# Reading a Nanobody Interface on UreE, One Substitution at a Time

The target is urease accessory protein UreE.

Target sequence: MQRVTSYLPAGTPSSNPIDRVELPHDLRHLRRKLLHLENGEMVMLDLKEPVLFANGDLLVREDGELIEIVAAPEKLFEIKPRNRLHLIELAWHLGNRHLSAQIEEERILILRDHVIRAMLEGLGATVTEVSEPFQPARGAYHAHGGHSHGHDHGHSHGHDHHDHSHD

Starting nanobody, the first parent sequence, numbered straight along the chain: EVQLVESGGGLVQPGGSLRLSCAASGRTISTYSVGWFRQAPGQEREFVALIYWKNGRTDYSDSAKGRFTISRDNAKNTVYLQMNSLKPEDTGVYFCAAHDRRRYNTEYWGQGTQVTVSS

In silico complex, binder last:
């Protein structure tokens, strides 16, 4: 069985991957895990530090072959602001509630939560349902494939239980 | 959601044998690829053996090859690890894990069983 001890960020010039694995965001925060690949093989992922993998990141097998990380589509809310200042205000409200958010220049994506939707609409945002890959913002100490704080779904509620897997 | 319970651990002398069991409930074990892992005190959990869901293909760590055999009994809904020629370095807590390819490689872990190899 092949080991994976490194990765290349998405967009790195490289050879074509020979295989792929599709994962939602909460299962892309990995350090050590057996991964079942689409072609039926398994690899042992064994990194020194946790990484929140993004769509198109390339796992590097010890034999030099590449495996593509594919971000699974997830059920999200797309949040459209009125203007740039409104975007900043909405992001602050979401951050104040410790919510995972993907922040873009003209929109924010979050996991669907109808209580949060009502709050955002009350603040004047346009909220629509979308199905897209989710890459929430990483913490300030995320570096070089290091630990991401966004993996823990239970952050608003004492999140320890999500980490019961050996990862 | 599958629940896994390991058993068969114990104290054994070097060169001895043990058979570990990973009994599944809630779901049929053959729908998963199932692995055995071990953790010695102060060490990270390490891969030992794997049996694939589809064709029963097996894989082993270098330390397990030739001494350990993973197998599956579908009638008992159980995966086994036969450990022969045990060495003190095989001492640790042994865990089984089911890997669900249909749920993005979600893992389900047992609680572990202690194996102690000492003279």
């Amino acid at each position: 069985m092949q080991r994976v001890t490194s990765y290349l960020p998405a967009g790195t010039p490289s050879s074509n991957p020979i295989d792929r694995v599709e994962l939602p965001h909460d299962l892309r925060h990995l350090r050590r895990k057996l991964l079942h690949l689409e072609n039926g093989e398994m690899v042992m992922l064994d990194l020194k530090e946790p990484v929140l993998f993004a769509n198109g990141d390339l796992l590097v097998r010890e034999d030099g072959e590449l495996i593509e990380i594919v971000a699974a589509p997830e059920k999200l809310f797309e949040i459209k602001p009125r203007n740039r200042l409104h975007l900043i205000e909405l992001a602050w409200h979401l951050g104040n509630r410790h919510l995972s958010a993907q922040i873009e220049e003209e929109r924010i994506l979050i996991l669907r939560d109808h209580v949060i939707r009502a709050m955002l609409e009350g603040l004047g945002a346009t909220v629509t349902e979308v199905s897209e890959p989710f890459q929430p913002a990483r913490g300030a100490y995320h570096a070089h494939g290091g630990h991401s704080h966004g993996h823990d779904h239970g952050h608003s509620h004492g999140h320890d239980h999500h980490d019961h897997s050996h990862d | 959601e599958v629940q896994l319970v390991e058993s068969g651990g114990g104290l054994v002398q070097p060169g001895g044998s043990l058979r570990l069991s990973c009994a599944a409930s809630g779901r049929t074990i053959s729908t998963y690829s199932v692995g055995w892992f071990r953790q010695a005190p102060g060490q990270e959990r390490e891969f030992v053996a794997l049996i694939y869901w589809k064709n029963g293909r097996t894989d082993y760590s270098d330390s397990a090859k030739g001494r350990f055999t993973i197998s599956r009994d579908n009638a008992k809904n159980t995966v086994y690890l036969q450990m022969n020629s045990l060495k003190p370095e095989d001492t640790g807590v042994y865990f089984c894990a089911a890997h669900d390819r249909r749920r993005y490689n979600t893992e389900y872990w047992g609680q572990g069983t202690q194996v102690t190899v000492s003279s």

Every structure and every outcome below is computed by a structural model; none has been measured, so read each effect as likely but unverified.

## Y52N

Binder residue Y52 sits in CDR2. Its ring packs on target residues E41 and M42, and its side chain hydrogen-bonds to the backbone of M42. The substitution puts the smaller, polar asparagine there. Is Y52N predicted to be a neutral change as far as binding goes?

Result: No, it is predicted to be detrimental, by a plain margin. The parent sequence stays as it was.

N52 no longer packs on E41 or M42; its side chain hydrogen-bonds to the backbone of G40 instead. Nearby, binder E44 stops packing on target R32, and the backbone hydrogen bond from R45 to R32 disappears. The likely reason is size: asparagine is too small to replace the surface that tyrosine covers.

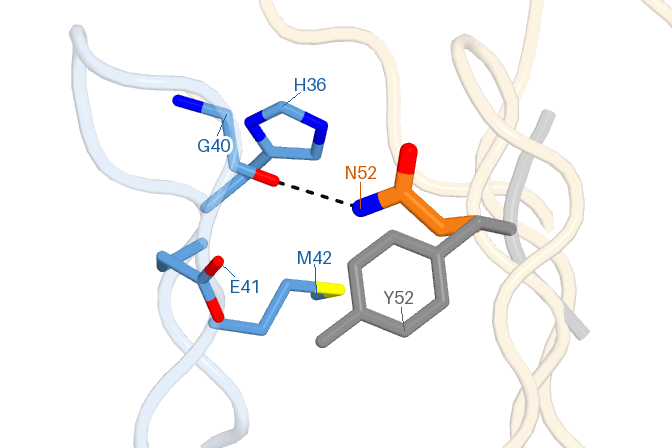
Close-up of Y52N, with the old side chain in gray, the new one in orange, and target residues H36, G40, E41 and M42 in blue. Each close-up shows one of several predicted models, with close polar atoms joined by dashes; the discussion ignores those that don't recur across predictions.

## W53L

W53, also in CDR2, packs on target H36 and hydrogen-bonds to it. Leucine keeps a greasy side chain but has no aromatic ring and no hydrogen-bonding group. After W53L, is the binder predicted to bind the target more or less avidly?

Result: Less avidly, it seems, and by a large predicted margin. W53 remains in the parent sequence.

The model does not settle on a dependable placement for this design, so no contacts can be read for L53. A plausible reason is that leucine offers H36 neither an aromatic surface nor a hydrogen bond.

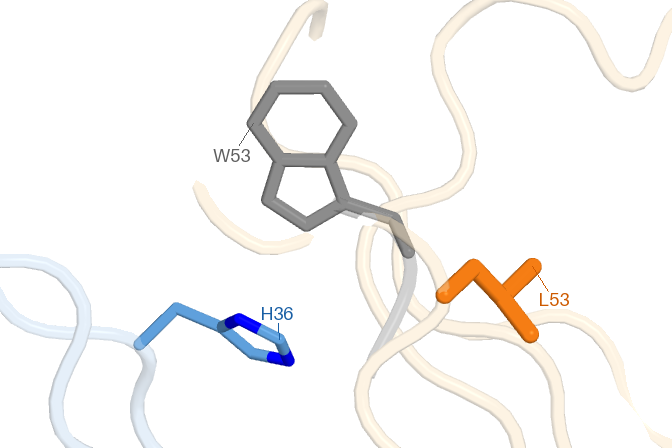
Close-up of W53L, with target residue H36.

## R102K

R102 is in CDR3, the loop that supplies many of the contacts, but it has no steady contact with the target itself. Lysine is also long and positively charged. Explain what R102K is predicted to do to the binding of the binder.

Result: It is predicted to leave binding about unchanged. The substitution is not carried forward.

K102 has no steady target contact either. With the charge kept and no contact at stake, there is little here for the swap to disturb.

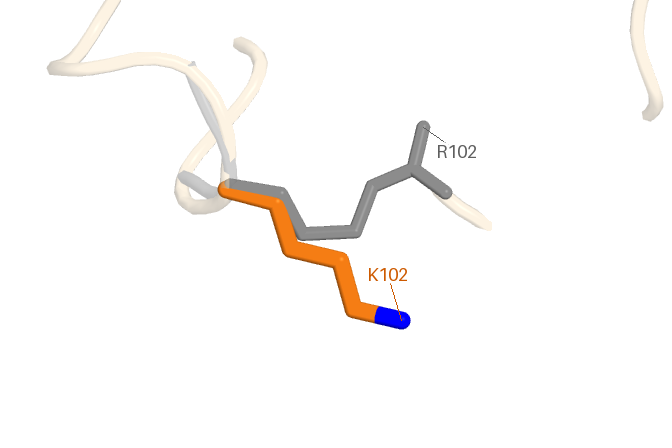
Close-up of R102K, where no target residue is near enough to be drawn.

## E107D

E107 lies near the end of CDR3 and packs on target K33. Aspartate carries the same negative charge on a shorter side chain. Label the E107D variant as gain, loss or neutral with respect to predicted binding.

Result: Neutral, by prediction. The parent sequence keeps E107.

D107 forms a salt bridge with K33 in place of the packing. Keeping a negative charge beside a positive lysine probably explains why so little changes.

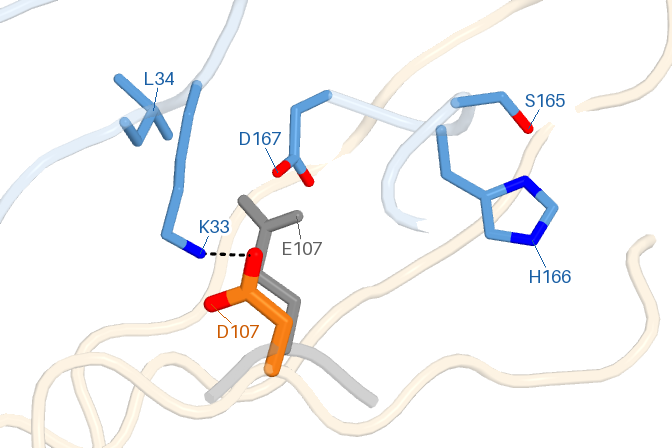
Close-up of E107D, with target residues K33 and L34 among those drawn.

## S33D

S33 in CDR1 is small and polar. It hydrogen-bonds to target H36 and packs on M42. Aspartate is larger and negatively charged. If S33D were made, would you expect a stronger or weaker binder?

Result: Weaker, by a large predicted margin. S33 stays in the parent sequence.

No reliable arrangement emerges for D33, so its contacts cannot be described. The likely problem is a charge placed where serine had packed against M42, a hydrophobic side chain.

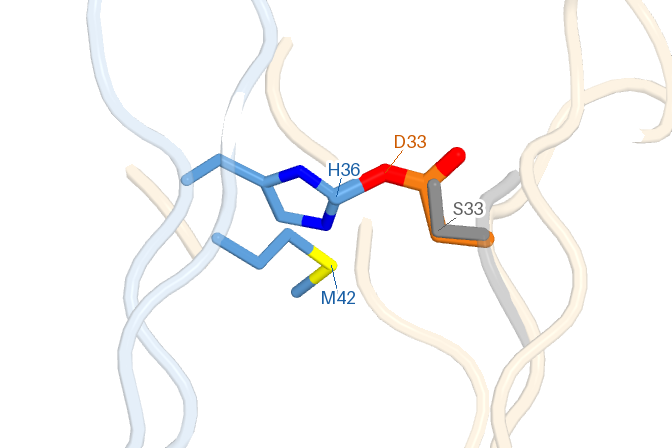
Close-up of S33D, with target residues H36 and M42.

## Y104I + E107T

Two CDR3 residues change together. Y104 packs on target E22, L23, P24 and A72, while E107 packs on K33. Isoleucine is hydrophobic but not aromatic; threonine is small and uncharged. Is Y104I + E107T predicted to be a neutral change as far as binding goes?

Result: No, it is predicted to be strongly detrimental. Neither substitution is carried forward.

The model gives no trustworthy position for either new residue. Losing the aromatic ring at 104 or the negative charge at 107 could each hurt, and this design cannot separate them.

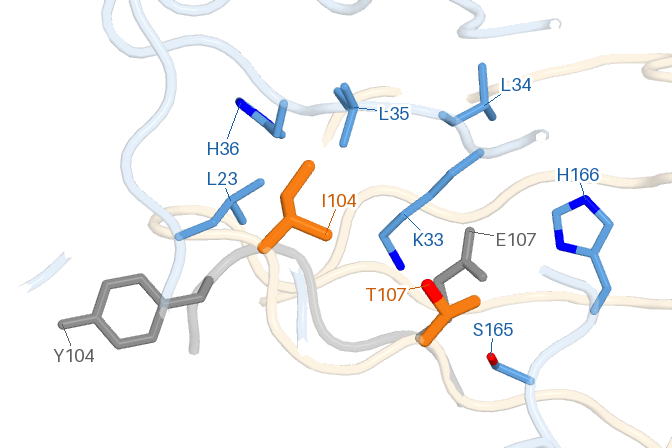
Close-up of Y104I and E107T, laid onto the earlier design's pose, with target residues including L23, K33, L34, L35 and H36.

## H99I

H99 is in CDR3 and packs on target L34 and M42. Isoleucine replaces its polar ring with a branched hydrophobic side chain. After H99I, is the binder predicted to bind the target more or less avidly?

Result: More avidly, it seems, by a plain predicted margin. H99I joins the parent sequence.

I99 packs on L34 and M42 as before, and on H36 as well. The pose shifts, and binder N105 gains a hydrogen bond to H36. A hydrophobic side chain probably suits the neighboring leucine and methionine better than histidine does.

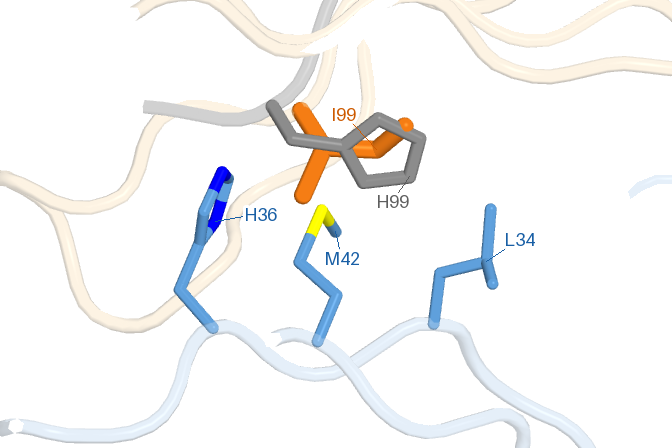
Close-up of H99I, with target residues L34, H36 and M42.

## Y52D + R101H

In the current parent sequence, Y52 packs on target E41 and M42, and CDR3 residue R101 packs on H36. The pair puts a short, negatively charged residue at 52 and a shorter, ring-bearing one at 101. Explain what Y52D + R101H is predicted to do to the binding of the binder.

Result: It is predicted to impair binding severely. The parent sequence is unchanged.

Neither D52 nor H101 is placed with any confidence. Aspartate next to E41 would set two negative charges near each other, a likely cost, but the share owed to R101H remains unknown.

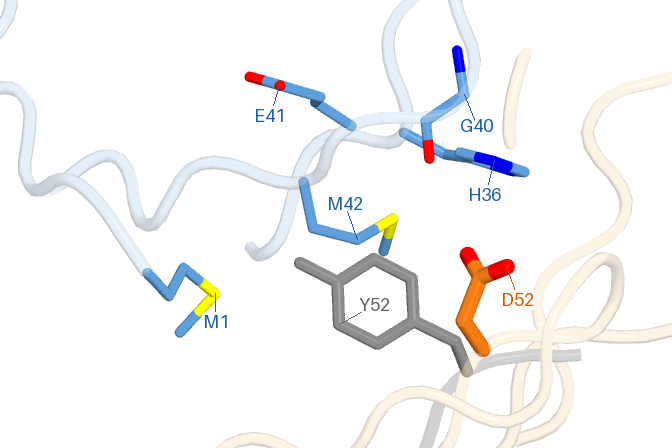
Close-up of Y52D, with target residues M1, H36, G40, E41 and M42.

## R103A + N105S

Both residues are in CDR3. R103 has no steady target contact. N105 packs on target L35 and H36, its backbone hydrogen-bonds to K33, and its side chain hydrogen-bonds to the backbone of H36, with a further hydrogen bond to H36 itself. Alanine and serine are both smaller than what they replace. Label the R103A + N105S variant as gain, loss or neutral with respect to predicted binding.

Result: Gain, by a plain predicted margin. Both substitutions enter the parent sequence.

A103 still has no steady contact. S105 keeps the K33 hydrogen bond, the packing on L35 and the side-chain hydrogen bond to the backbone of H36, but loses the rest of N105's contact with H36. E107 now also packs on L34, while S33 no longer packs on M42. These mixed changes do not clearly explain the gain, nor show which substitution brings it.

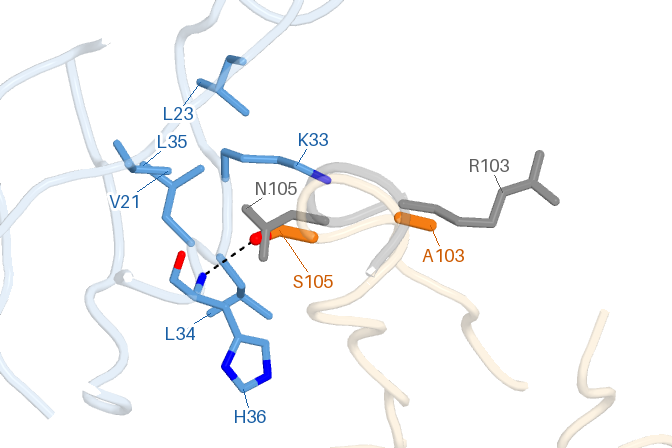
Close-up of N105S and R103A, with target residues including L23, K33, L34, L35 and H36.

## Y104I

Here isoleucine is tried at 104 alone. In the current parent sequence, Y104 packs on target E22, L23, P24, L27 and A72. If Y104I were made, would you expect a stronger or weaker binder?

Result: Weaker, by a large predicted margin. Y104 is retained in the parent sequence.

I104 packs only on L27. The pose shifts: F37 gains packing on M1, but E44 loses its salt bridge with R31 and its packing on R32, and R45 loses its backbone hydrogen bond to R32. Isoleucine is hydrophobic, so the likely shortfall is the broad aromatic surface of tyrosine.

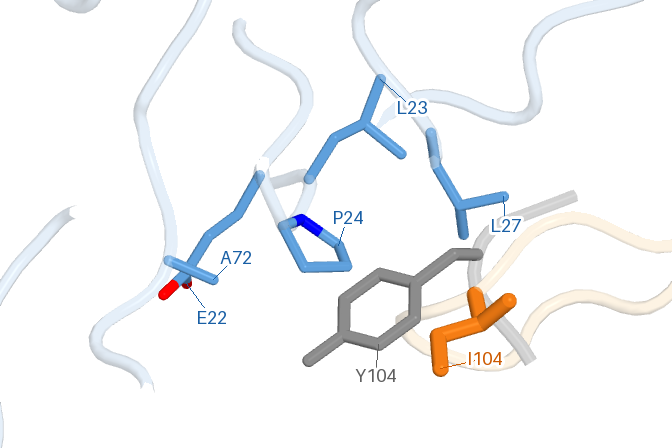
Close-up of Y104I, with target residues E22, L23, P24, L27 and A72.

## E107Y

E107 now packs on target K33 and L34, forms a salt bridge with K33, and hydrogen-bonds through its side chain to the backbone of L34. Tyrosine gives up the charge for a large ring with a hydroxyl group. Is E107Y predicted to be a neutral change as far as binding goes?

Result: No, it is predicted to be beneficial, by a plain margin. E107Y joins the parent sequence.

Y107 packs on K33 and keeps the hydrogen bond to the backbone of L34, without the salt bridge. Elsewhere, S33 packs on M42 again and F47 gains L34 and M44, while E44 loses its packing on R32 and Y52 its hydrogen bond to the backbone of M42. The larger aromatic surface may outweigh the lost charge pairing.

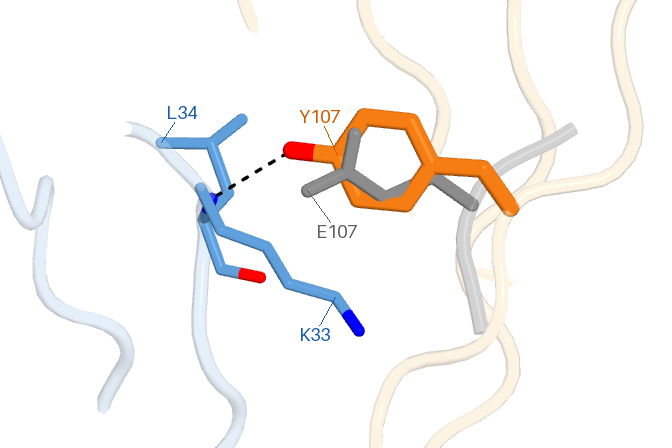
Close-up of E107Y, with target residues K33 and L34.

## Y52N + S105V

Y52 packs on target E41 and M42. S105 packs on L35, and its side chain hydrogen-bonds to the backbone of H36. Valine at 105 is hydrophobic and cannot form a side-chain hydrogen bond. After Y52N + S105V, is the binder predicted to bind the target more or less avidly?

Result: Less avidly, it seems, by a large predicted margin. The parent sequence stands.

The modelled placement is too uncertain to give contacts for N52 or V105. Losing the tyrosine ring and losing the serine hydrogen bond are both plausible causes, and their shares cannot be told apart.

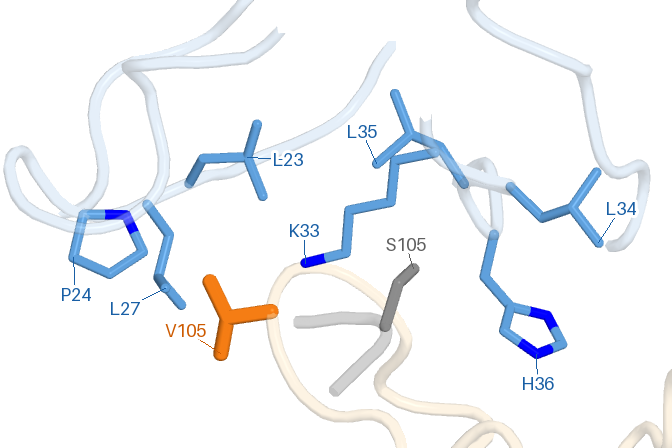
Close-up of S105V, laid onto the earlier design's pose, with target residues including L34, L35 and H36.

## R101K + Y104D

R101 packs on target H36; Y104 packs on E22, L23, P24, L27 and A72. Lysine keeps the positive charge at 101, whereas aspartate brings a small, negatively charged side chain to 104. Explain what R101K + Y104D is predicted to do to the binding of the binder.

Result: It is predicted to impair binding severely. Neither substitution is kept.

Neither new residue has a dependable modelled position. Aspartate would swap an aromatic ring for a charge beside mostly hydrophobic residues and the acidic E22, a likely penalty. What R101K contributes is not isolated.

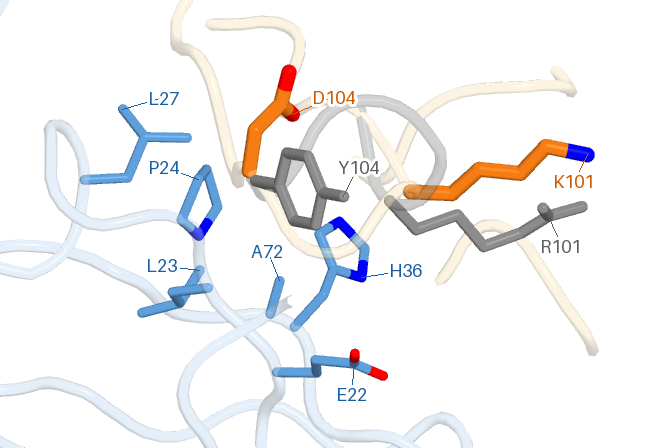
Close-up of Y104D and R101K, with target residues E22, L23, P24, L27, H36 and A72.

## S33G

S33 packs on target M42 in the current parent sequence. Glycine removes its side chain altogether. Label the S33G variant as gain, loss or neutral with respect to predicted binding.

Result: Loss, and a large one by prediction. S33 stays.

G33 makes only marginal contact with H36. W53 gains packing on H36, but L50 loses its packing on M1. Without a side chain, position 33 probably cannot fill the space beside M42.

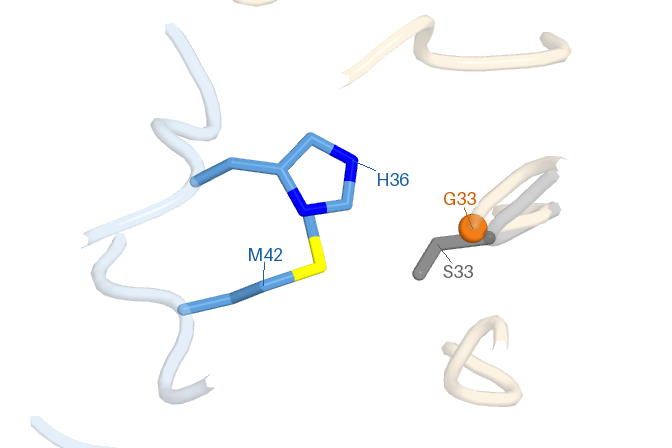
Close-up of S33G, with target residues H36 and M42.

## W53H

In the current parent sequence, W53 makes only slight contact with target H36. Histidine is smaller but still aromatic, and it can hydrogen-bond. If W53H were made, would you expect a stronger or weaker binder?

Result: Neither; predicted binding is comparable to before. The parent sequence keeps W53.

H53 also touches H36 only lightly. Y52 gains a hydrogen bond to the backbone of M42 and Y107 gains packing on L34, while L50 loses M1. Histidine's remaining aromatic and polar character may be enough for so light a contact.

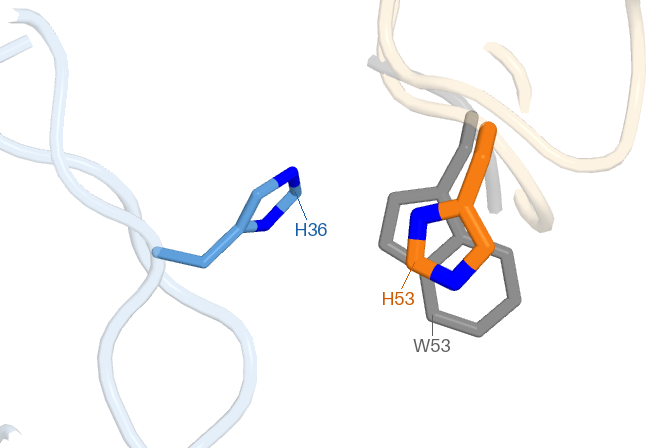
Close-up of W53H, with target residue H36.

## R57Q + Y107F

R57 in CDR2 forms a salt bridge with target E41. Y107 packs on K33 and hydrogen-bonds through its side chain to the backbone of L34. Glutamine is uncharged, and phenylalanine is tyrosine without the hydroxyl. Is R57Q + Y107F predicted to be a neutral change as far as binding goes?

Result: No, it is predicted to be strongly detrimental. Both original residues remain.

No contacts can be assigned to Q57 or F107 with confidence. Glutamine cannot form the salt bridge and phenylalanine cannot form the side-chain hydrogen bond; either loss, or both, could be responsible.

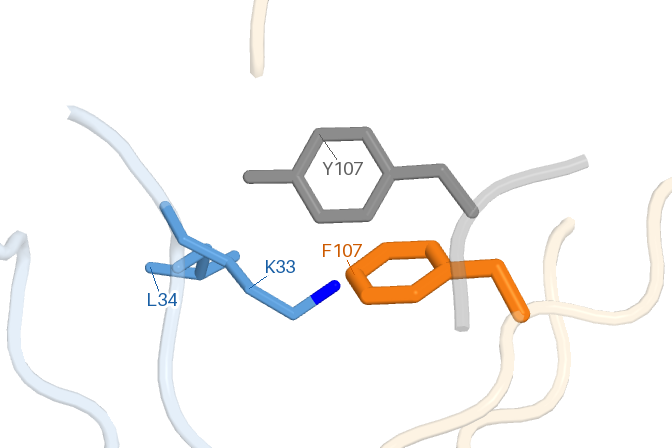
Close-up of Y107F, with target residues K33 and L34.

## Y104W + S105H

Y104 packs on target E22, L23, P24, L27 and A72. S105 packs on L35 and hydrogen-bonds through its side chain to the backbone of H36. Both replacements are larger, and tryptophan keeps the aromatic character at 104. After Y104W + S105H, is the binder predicted to bind the target more or less avidly?

Result: Less avidly, it seems, by a large predicted margin. The parent sequence is unchanged.

The model finds no convincing placement for W104 or H105. Added bulk at two adjacent positions is a reasonable suspect, though the design does not show which one matters more.

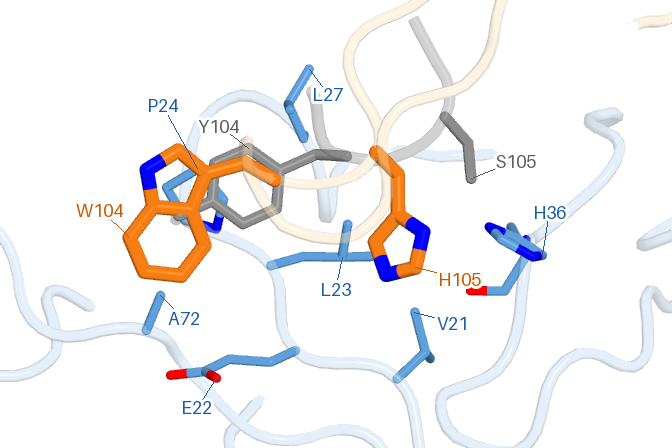
Close-up of Y104W and S105H, with target residues including E22, L23, P24, L27, H36 and A72.

## The best predicted design

The best design carries H99I, R103A, N105S and E107Y, and is predicted to bind far better than the starting nanobody.

Final sequence: EVQLVESGGGLVQPGGSLRLSCAASGRTISTYSVGWFRQAPGQEREFVALIYWKNGRTDYSDSAKGRFTISRDNAKNTVYLQMNSLKPEDTGVYFCAAIDRRAYSTYYWGQGTQVTVSS

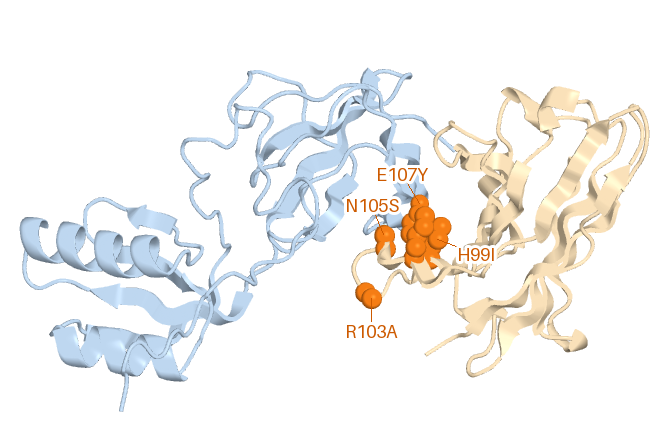
The whole final complex, with the target in pale blue, the binder in pale orange, and the side chains that differ from the start as orange spheres.

## What this target wants from a binder

The predictions favor tyrosine at 104, set among E22, L23, P24, L27 and A72. Isoleucine alone is predicted to be much worse there; aspartate and tryptophan also fail, though only in pairs. At 99, beside L34, H36 and M42, a hydrophobic isoleucine is favored over histidine.

Position 52 favors tyrosine against E41 and M42, and asparagine alone falls short. Position 33 favors a small polar serine beside M42: both a charge and a missing side chain are predicted to be costly. Position 53 tolerates histidine but not leucine, although those two were tried in different parent sequences.

At 107, tyrosine is favored for its ring against K33 and its hydrogen bond to the backbone of L34. Aspartate matched the original glutamate, while threonine and phenylalanine appear only in failing pairs. Serine at 105 arrived in a successful pair, and valine and histidine there came in failing ones, so a small hydrogen-bonding residue looks sensible but is not proven by itself.

R57 facing E41, and E44 facing R31 and R32, supply opposite charges worth preserving; R57 was changed only in a pair, and E44 never. The untested F37, F47 and L50 add hydrophobic contact with M1, L34, M42 and M44. Overall, the predictions advise against shrinking the key tyrosines, placing negative charge near E22, E41 or M42, or giving up side-chain hydrogen bonds to the backbone of L34 and H36.